The target is an HMG box domain-containing protein from Candida/Metschnikowiaceae, possibly a single domain of it: MLSSKFGVLRALAAQSVTAPSRNFTVSAVAFAQRGKTDSEKKKAAKQAEKAKQAKLKEKEKAFKQKALKPLRSLSGHHVYIKEKTNPSKKLSDVAAEWKTLSEGEKEGYKRRADEINQKRAQIYPPKPKRPMPGFASYLKEKYYDGESLAVVLKELSNRWNQLTAAEKAEWSPEKSAVEKFKTELEAWTEKRLKAARDHGLP

The starting design is a 76-residue minibinder: QISVVEIFQAFIRVIKDSGGDPKLLKELLRFLKSLSPEEKAQLAASGLMEEVFEIFKENNGFDDDDDDFFDFFFDD

Here is the predicted structure of the unmutated complex.
Amino acid sequence: MLSSKFGVLRALAAQSVTAPSRNFTVSAVAFAQRGKTDSEKKKAAKQAEKAKQAKLKEKEKAFKQKALKPLRSLSGHHVYIKEKTNPSKKLSDVAAEWKTLSEGEKEGYKRRADEINQKRAQIYPPKPKRPMPGFASYLKEKYYDGESLAVVLKELSNRWNQLTAAEKAEWSPEKSAVEKFKTELEAWTEKRLKAARDHGLP
Amino acid sequence: QISVVEIFQAFIRVIKDSGGDPKLLKELLRFLKSLSPEEKAQLAASGLMEEVFEIFKENNGFDDDDDDFFDFFFDD
Repeated sequence: MLSSKFGVLRALAAQSVTAPSRNFTVSAVAFAQRGKTDSEKKKAAKQAEKAKQAKLKEKEKAFKQKALKPLRSLSGHHVYIKEKTNPSKKLSDVAAEWKTLSEGEKEGYKRRADEINQKRAQIYPPKPKRPMPGFASYLKEKYYDGESLAVVLKELSNRWNQLTAAEKAEWSPEKSAVEKFKTELEAWTEKRLKAARDHGLP
Repeated sequence: QISVVEIFQAFIRVIKDSGGDPKLLKELLRFLKSLSPEEKAQLAASGLMEEVFEIFKENNGFDDDDDDFFDFFFDD
């Protein structure tokens, strides 16, 4: 059995979450606050400030995640759906209409999508391309037909794991290419965050 | 020791580097369609599906019958 197909995903599925939340303590806290000493009030104020800082940190993290997410290129289909969907037409009805359009009409929407994508790329620069990882280069060269994807990936990963470090290095990108990518990624990150602040989230 | 996530990401990268080899895209789609609903949900939570959608979209790997499969993962 090729259970390694997505073993990591299946392990995540086996996890259980059973932590209930509590609302009952709010009343007890309010009652206790009337009798608190100055030390207890100062401790409560520190906890409130810590919670406020944690919330601000989480809000900043969410902004960065949205600002740095990859931009999806729009297709002519996506442009058609966005323009034709309204309260009186459901998404499914508009999607069905797309299939009846002539090639000339579909091409018109494709050109409009390309124009939108070009304008977005001017504001939000594309993410730099990572150098091909060594295993990806190995996989590209050694991939073979005749078996399921899971079987091929398992076999080739096993072969890769048996390679020496020197053999793996021959498949892997040069250290200079990796460092260049890191520099380009840092520059891109700064540009994307600035663009998100100046022009809005993409 | 290479992880399962790294293995899958490497295959995605091979598809991108090939310019969207139709044979590899078909194998990936067949594999994705074979996943249980729970496995699909975990794949969506992993963040890999954005990269998968990009590959199919950039390489015109979708046909009309595939649109429904990707609706679960479509976020717009």

The binder's first helix lies against a largely hydrophobic target patch that includes Phe135, Ala136, Leu139, Tyr143, Leu149 and Leu153. In a second region, binder Lys57 reaches target Ser73 and His78. All structures and binding effects here are computed, so experiments might tell a different story.

Each design mutates the incumbent, the best binder so far, and is compared with it. Residues numbered above 76 are the target's, and lower numbers are the binder's unless marked otherwise.

## Design 1: position 73

Is binding better after Phe73→Tyr, or not?

Prediction: Not better; about the same. Neither ring makes steady contact with the target from this position in helix 5, so the added hydroxyl has no evident partner there. The pose shifts, but the starting design remains the incumbent.

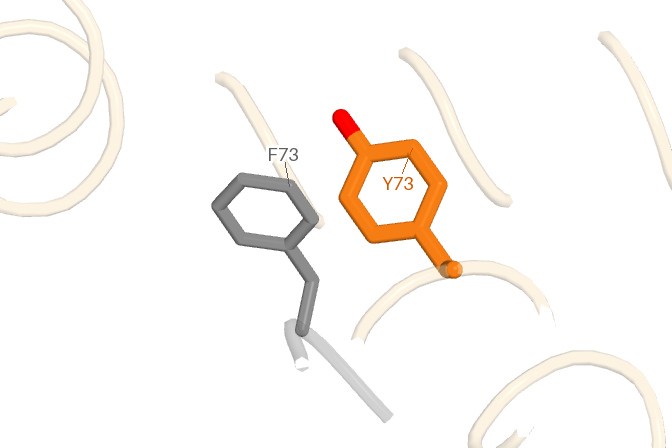
Phe73→Tyr, with the old binder laid onto the new pose, shows the old side chain in gray and the new in orange; target residues, otherwise blue, are too distant to draw. Throughout, dashed lines are the polar contacts of just the one model drawn; a bond that most other predictions lack is treated as absent in the text.

## Design 2: positions 50, 53, 54 and 71

Might you tell me whether Glu50→Pro, Phe53→Tyr, Glu54→Asn and Asp71→Leu make this a weaker binder?

Prediction: Not weaker; stronger, in fact. The old residues made little or no contact, and in a shifted pose all their replacements engage. In helix 4, Pro50 rests against target Pro70 and Arg72, Tyr53 lies along that arginine and hydrogen-bonds to target Ser75, and Asn54 hydrogen-bonds to the backbone of target Leu71 and Ser73. In helix 5, binder Leu71 meets target His78 and Ile81, while Asp64 and Asp65 gain salt bridges to target Lys106 and Lys99. No single mutation can claim the credit, and all four carry forward.

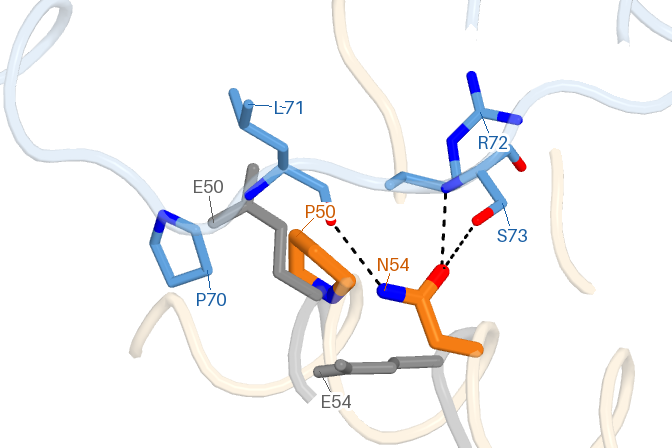
Glu50→Pro and Glu54→Asn beside target Pro70, Leu71, Arg72 and Ser73, with the old binder laid onto the new pose.

## Design 3: position 67

How does Asp67→Glu affect the thermodynamic favourability of binding?

Prediction: It goes up. Either acid in helix 5 hydrogen-bonds to target Ser75 and leans on His77. Nearby, Asp64 gains packing against target Lys99, while binder Leu71 loses target His78. The longer side chain may let the helix settle more comfortably, though the contacts alone do not explain the gain. Glu67 joins the incumbent.

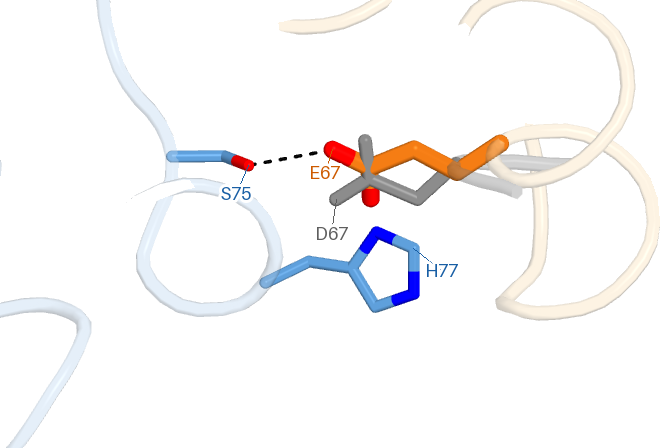
Asp67→Glu with target Ser75 and His77.

## Design 4: position 7

Can you explain what Ile7→Met does to binding?

Prediction: It leaves binding essentially unchanged. In helix 1, methionine keeps isoleucine's contacts with target Leu153 and Ser157 but gives up Phe135, and the backbone of Ile2 loses its hydrogen bond to target Asn161. A flexible hydrophobic chain apparently fills the space well enough. The mutation is not kept.

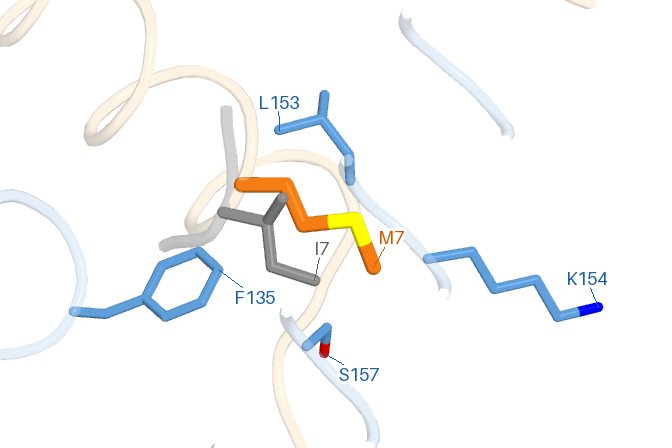
Ile7→Met among target Phe135, Leu153, Lys154 and Ser157.

## Design 5: positions 13, 24, 65 and 71

What is your best estimate: do Arg13→Tyr, Leu24→Ile, Asp65→Ile and Leu71→Lys strengthen, weaken or preserve binding?

Prediction: They weaken it greatly. The variant cannot be placed reliably, so we know only what was put at risk. Arg13 hydrogen-bonded to the backbone of target Arg130, Leu24 touched Tyr143, Asp65 paired with Lys99, and binder Leu71 lay against His77 and Ile81. Removing a salt bridge and putting charge into a packing position could both be costly.

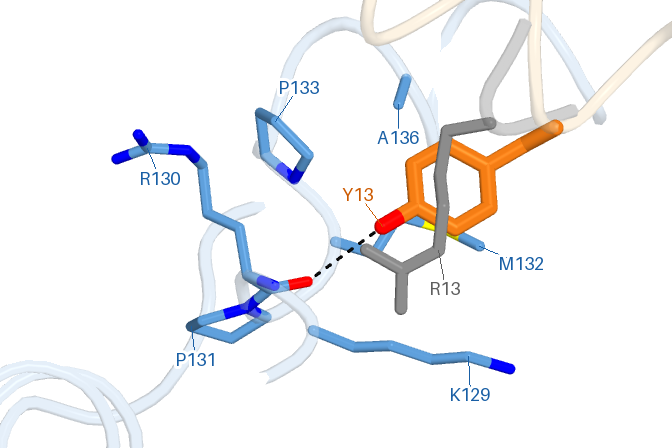
Arg13→Tyr near target Lys129 through Pro133 and Ala136.

## Design 6: positions 31, 57, 64 and 74

Is binding better after Phe31→Ala, Lys57→Val, Asp64→Glu and Phe74→Val, or not?

Prediction: It is worse. Ala31 in helix 2 keeps target Leu149 but no longer reaches Ala150. Glu64 holds the salt bridge to target Lys106 while losing Trp98 and Lys99. Both valines retain their predecessors' partners, yet Pro50 comes away from target Pro70 and Arg72. The losses are too scattered to blame on one mutation.

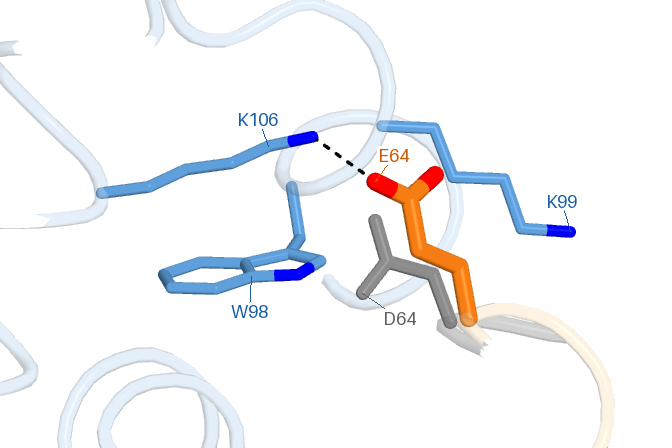
Asp64→Glu with target Trp98, Lys99 and Lys106.

## Design 7: positions 7, 13, 57 and 68

Would you say that Ile7→Met, Arg13→Asp, Lys57→Ile and Asp68→Glu make a weaker binder?

Prediction: Not weaker, just about equivalent. Asp13 trades a hydrogen bond to the backbone of target Arg130 for a salt bridge with its side chain, and removes a positive charge from beside Lys129. Met7 again loses target Phe135, and Ile57 only grazes target Ser75. Glu68 keeps the salt bridge to Lys99 but drops the hydrogen bond to His77. Gains and losses may cancel, and the incumbent stays.

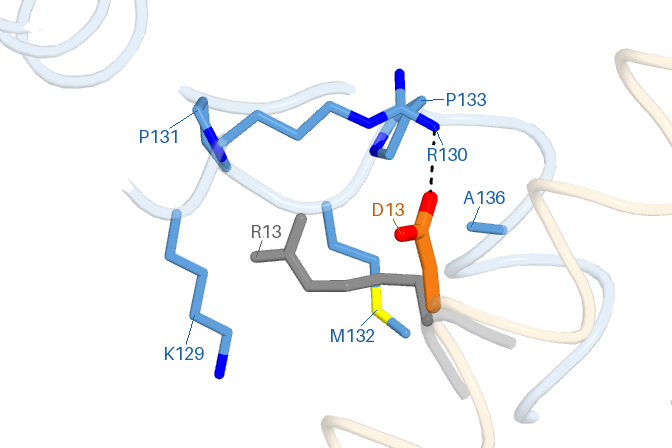
Arg13→Asp near target Lys129 through Pro133 and Ala136.

## Design 8: position 50

How is the favourability of binding affected by Pro50→Gln?

Prediction: It goes down. Glutamine keeps the contacts with target Pro70 and Arg72 and even adds target Leu71, so lost contact is no explanation. Proline restricts the backbone, which may help hold helix 4 in a shape suited to binding. Pro50 stays.

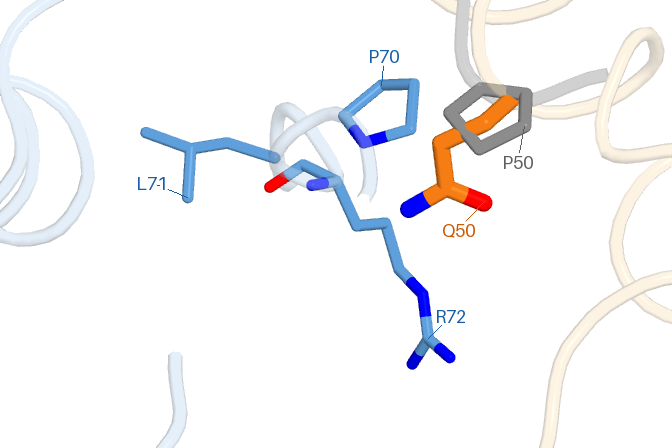
Pro50→Gln beside target Pro70, Leu71 and Arg72.

## Design 9: positions 7, 31, 50 and 65

Would you estimate that Ile7→Thr, Phe31→Ala, Pro50→Ala and Asp65→Tyr strengthen, weaken or preserve binding?

Prediction: They weaken it severely. The small, polar Thr7 keeps only target Leu153, and Ala31 only Leu149. Ala50 and Tyr65 have no steady partners, so the salt bridge from position 65 to target Lys99 is gone. Phe11 and Val14 also lose target Leu139, which suggests a general loosening on the hydrophobic patch.

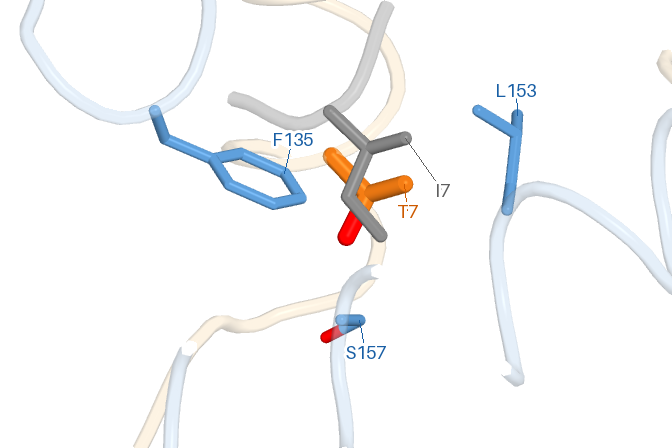
Ile7→Thr with target Phe135, Leu153 and Ser157.

## Design 10: positions 2, 31, 67 and 74

Is binding better after Ile2→Leu, Phe31→Glu, Glu67→Phe and Phe74→Val?

Prediction: No, it is far worse. Phe67 cannot make glutamate's hydrogen bond to target Ser75 and also leaves His77, while Asp64 loses Trp98. Leu2 keeps target Phe135 and Trp160 but not Ser157 or Asn161. Positions 31 and 74 keep their partners, although Glu31 now sets a charge against the nonpolar Leu149 and Ala150, plausibly a further penalty.

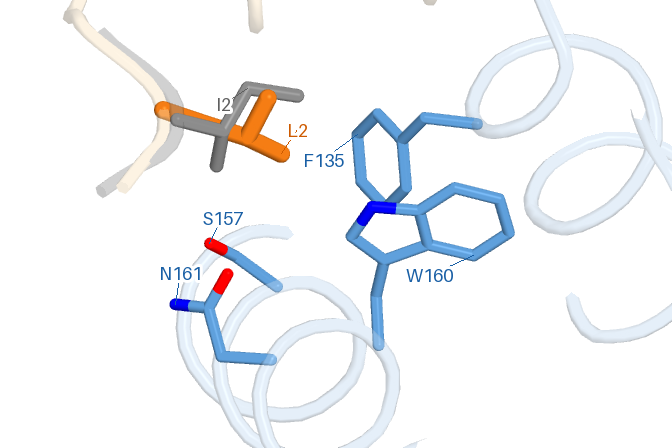
Ile2→Leu with target Phe135, Ser157, Trp160 and Asn161.

## Design 11: positions 1, 7, 24 and 64

Could you tell me whether Gln1→Lys, Ile7→Leu, Leu24→Met and Asp64→Leu make this a weaker binder?

Prediction: Yes, a much weaker one. Leu64 can form neither the hydrogen bond to target Trp98 nor the salt bridge to Lys106, and it drops out of the interface. Leu7 touches target Phe135 but misses Leu153 and Ser157. Position 1 remains marginal and Met24 still meets Tyr143, so positions 64 and 7 are the likelier causes.

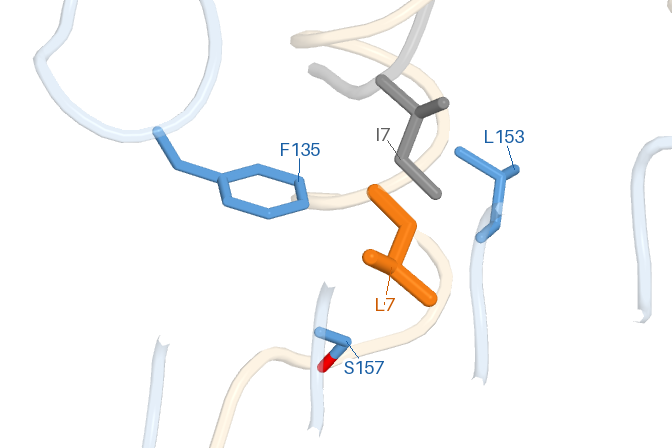
Ile7→Leu with target Phe135, Leu153 and Ser157.

## Design 12: positions 7, 16, 31 and 64

What happens to the favourability of binding with Ile7→Met, Lys16→Glu, Phe31→Ala and Asp64→Glu?

Prediction: It goes up. Lys16 in helix 1 had no steady partner, whereas Glu16 forms a salt bridge with target Lys129, and the charges of Arg13 and that lysine no longer sit close together. Glu64 this time keeps Trp98, Lys99 and Lys106. Met7 touches only Leu153, and Ala31 only Leu149. The charge reversal is an appealing explanation, but it is not tested alone. All four mutations enter the incumbent.

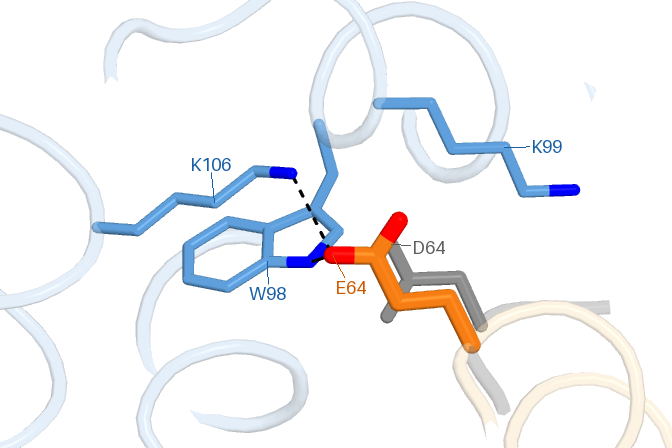
Asp64→Glu beside target Trp98, Lys99 and Lys106.

## Design 13: positions 13, 17, 57 and 68

Can you explain what Arg13→Ile, Asp17→Phe, Lys57→Trp and Asp68→Tyr do to binding?

Prediction: They impair it badly. Every new side chain touches the target, but the salt bridges from Asp17 to Lys140, Asp68 to Lys99 and Glu16 to Lys129 disappear. So do the hydrogen bonds from Arg13 to the Arg130 backbone and from Lys57 to target Ser73. Hydrophobic bulk seems a poor substitute for these polar pairings.

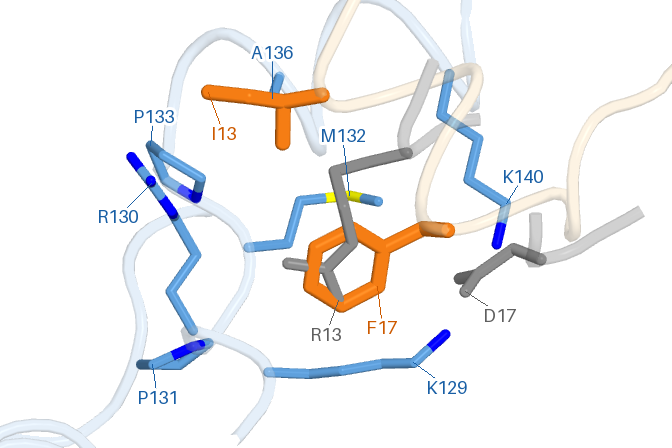
Arg13→Ile and Asp17→Phe near target Lys129 through Pro133, Ala136 and Lys140.

## Design 14: position 2

By your best estimate, does Ile2→Leu alone strengthen, weaken or preserve binding?

Prediction: It roughly preserves it. From the binder's opening loop, either isomer covers target Phe135, Ser157 and Trp160. This suggests that the other mutations drove the loss in design 10, although the incumbent has changed since then. Ile2 stays.

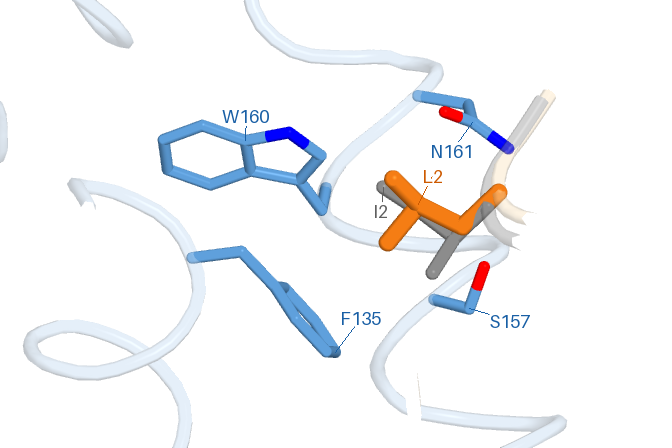
Ile2→Leu beside target Phe135, Ser157, Trp160 and Asn161.

## Design 15: position 74

Is binding better after Phe74→Val, or not?

Prediction: Not better; much the same. Valine in the binder's tail loses the ring's contact with target Arg72, which therefore looks dispensable. The incumbent keeps Phe74. Three of design 6's mutations have now been tolerated elsewhere, casting suspicion, though no proof, on Lys57→Val.

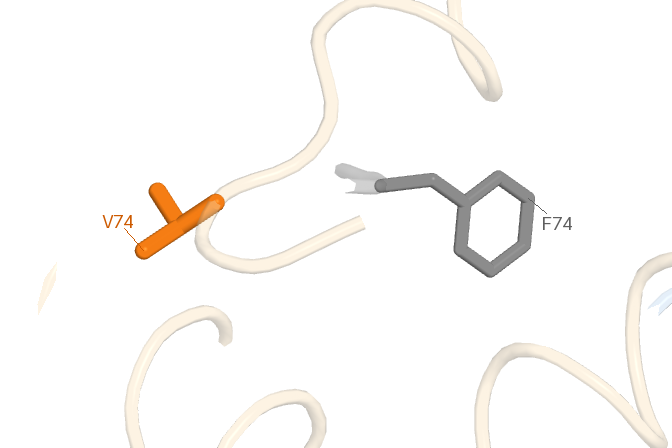
Phe74→Val, with the old binder laid onto the new pose and no target residue near enough to draw.

## Design 16: positions 2, 24, 31 and 50

Might Ile2→Arg, Leu24→Ala, Ala31→Leu and Pro50→Ala make this a weaker binder?

Prediction: Yes, a weaker binder. Arg2 keeps target Phe135 but loses Ser157 and Trp160, and Ala24 in helix 2 no longer reaches Tyr143. Glu16 also loses its salt bridge. Leu31 adds target Ala150, and Ala50 retains proline's partners, but that apparently does not make up for the losses.

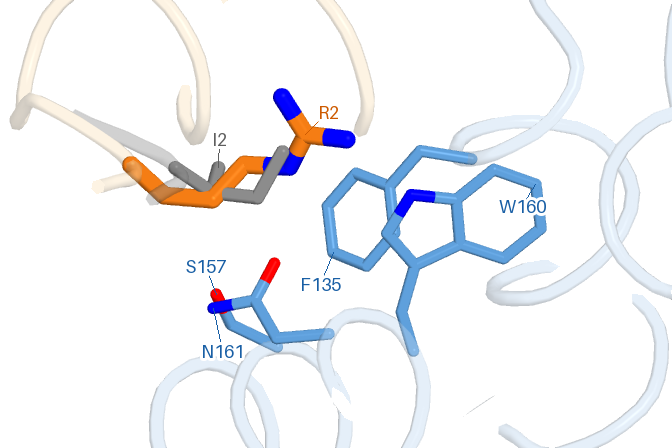
Ile2→Arg with target Phe135, Ser157, Trp160 and Asn161.

## Design 17: positions 13, 27, 64 and 74

How do Arg13→Tyr, Glu27→Arg, Glu64→Tyr and Phe74→His affect the thermodynamic favourability of binding?

Prediction: It goes down. Where Glu27 only brushed the target, Arg27 in helix 2 hydrogen-bonds to Tyr143 and the nearby backbone and pairs with Asp145. But the pose shifts, Tyr13 lacks the hydrogen bond to target Arg130, and Tyr64, His74 and Pro50 lose their contacts. The new network seems to be outweighed by what is given up elsewhere.

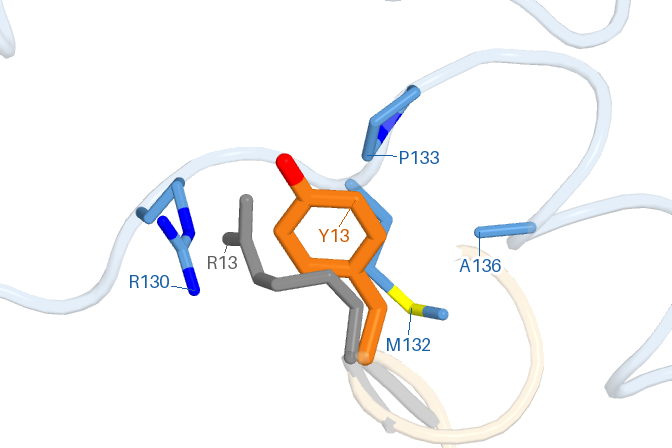
Arg13→Tyr near target Arg130, Met132, Pro133 and Ala136, with the old binder laid onto the new pose.

## Design 18: positions 10, 27, 54 and 74

What do Ala10→Leu, Glu27→Asp, Asn54→Met and Phe74→Lys do to binding?

Prediction: They impair it greatly. No reliable pose emerges, so any explanation rests on the old contacts. Ala10 in helix 1 sat against target Phe135 and Ala136, where leucine may not fit. Methionine cannot reproduce Asn54's hydrogen bonds to the target backbone. Positions 27 and 74 appeared to contribute little and are less likely causes.

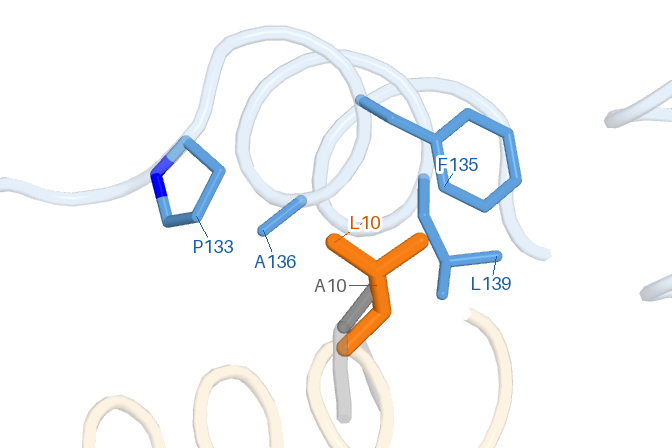
Ala10→Leu near target Pro133, Phe135, Ala136 and Leu139, with the variant laid onto the earlier pose.

## What this target wants

Design 12 is the best overall and is predicted to bind far better than the start. It carries Ile7→Met, Lys16→Glu, Phe31→Ala, Glu50→Pro, Phe53→Tyr, Glu54→Asn, Asp64→Glu, Asp67→Glu and Asp71→Leu.

Its sequence is: QISVVEMFQAFIRVIEDSGGDPKLLKELLRALKSLSPEEKAQLAASGLMPEVYNIFKENNGFDEDDEDFFLFFFDD

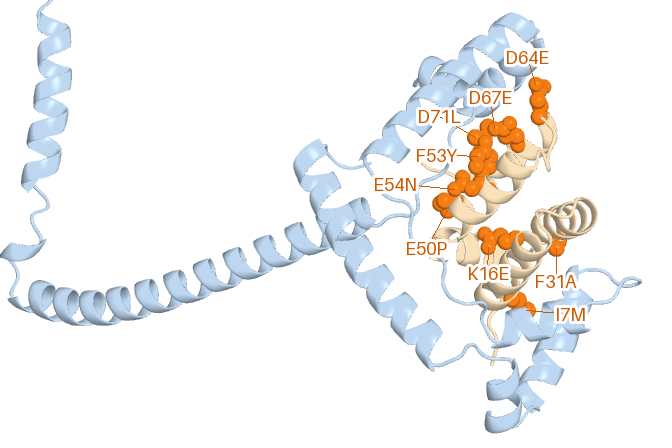
The final complex, with the target pale blue, the binder pale orange and side chains that differ from the start as orange spheres.

On the target's hydrophobic patch, the predictions favor nonpolar binder residues: isoleucine or leucine at 2, isoleucine or methionine at 7, and probably a small residue at 10, supported by Phe11, Val14 and Leu24. At its rim they favor polar partners, with Glu16 and Asp17 facing target Lys129 and Lys140, and position 13 engaging Arg130.

In the second region, they favor Pro50 and Glu67, each supported by a single mutation, along with hydrogen bonds from Tyr53, Asn54 and Lys57 to the target loop spanning Leu71 to Ser75. Acids at 64, 65 and 68 complement target Lys99 and Lys106.

Mostly on the evidence of combined mutations, the predictions argue against replacing those acids with hydrophobic residues, putting polar or charged side chains at 2, 7 or 31, crowding position 10, or giving up Asn54's hydrogen bonds to the target backbone.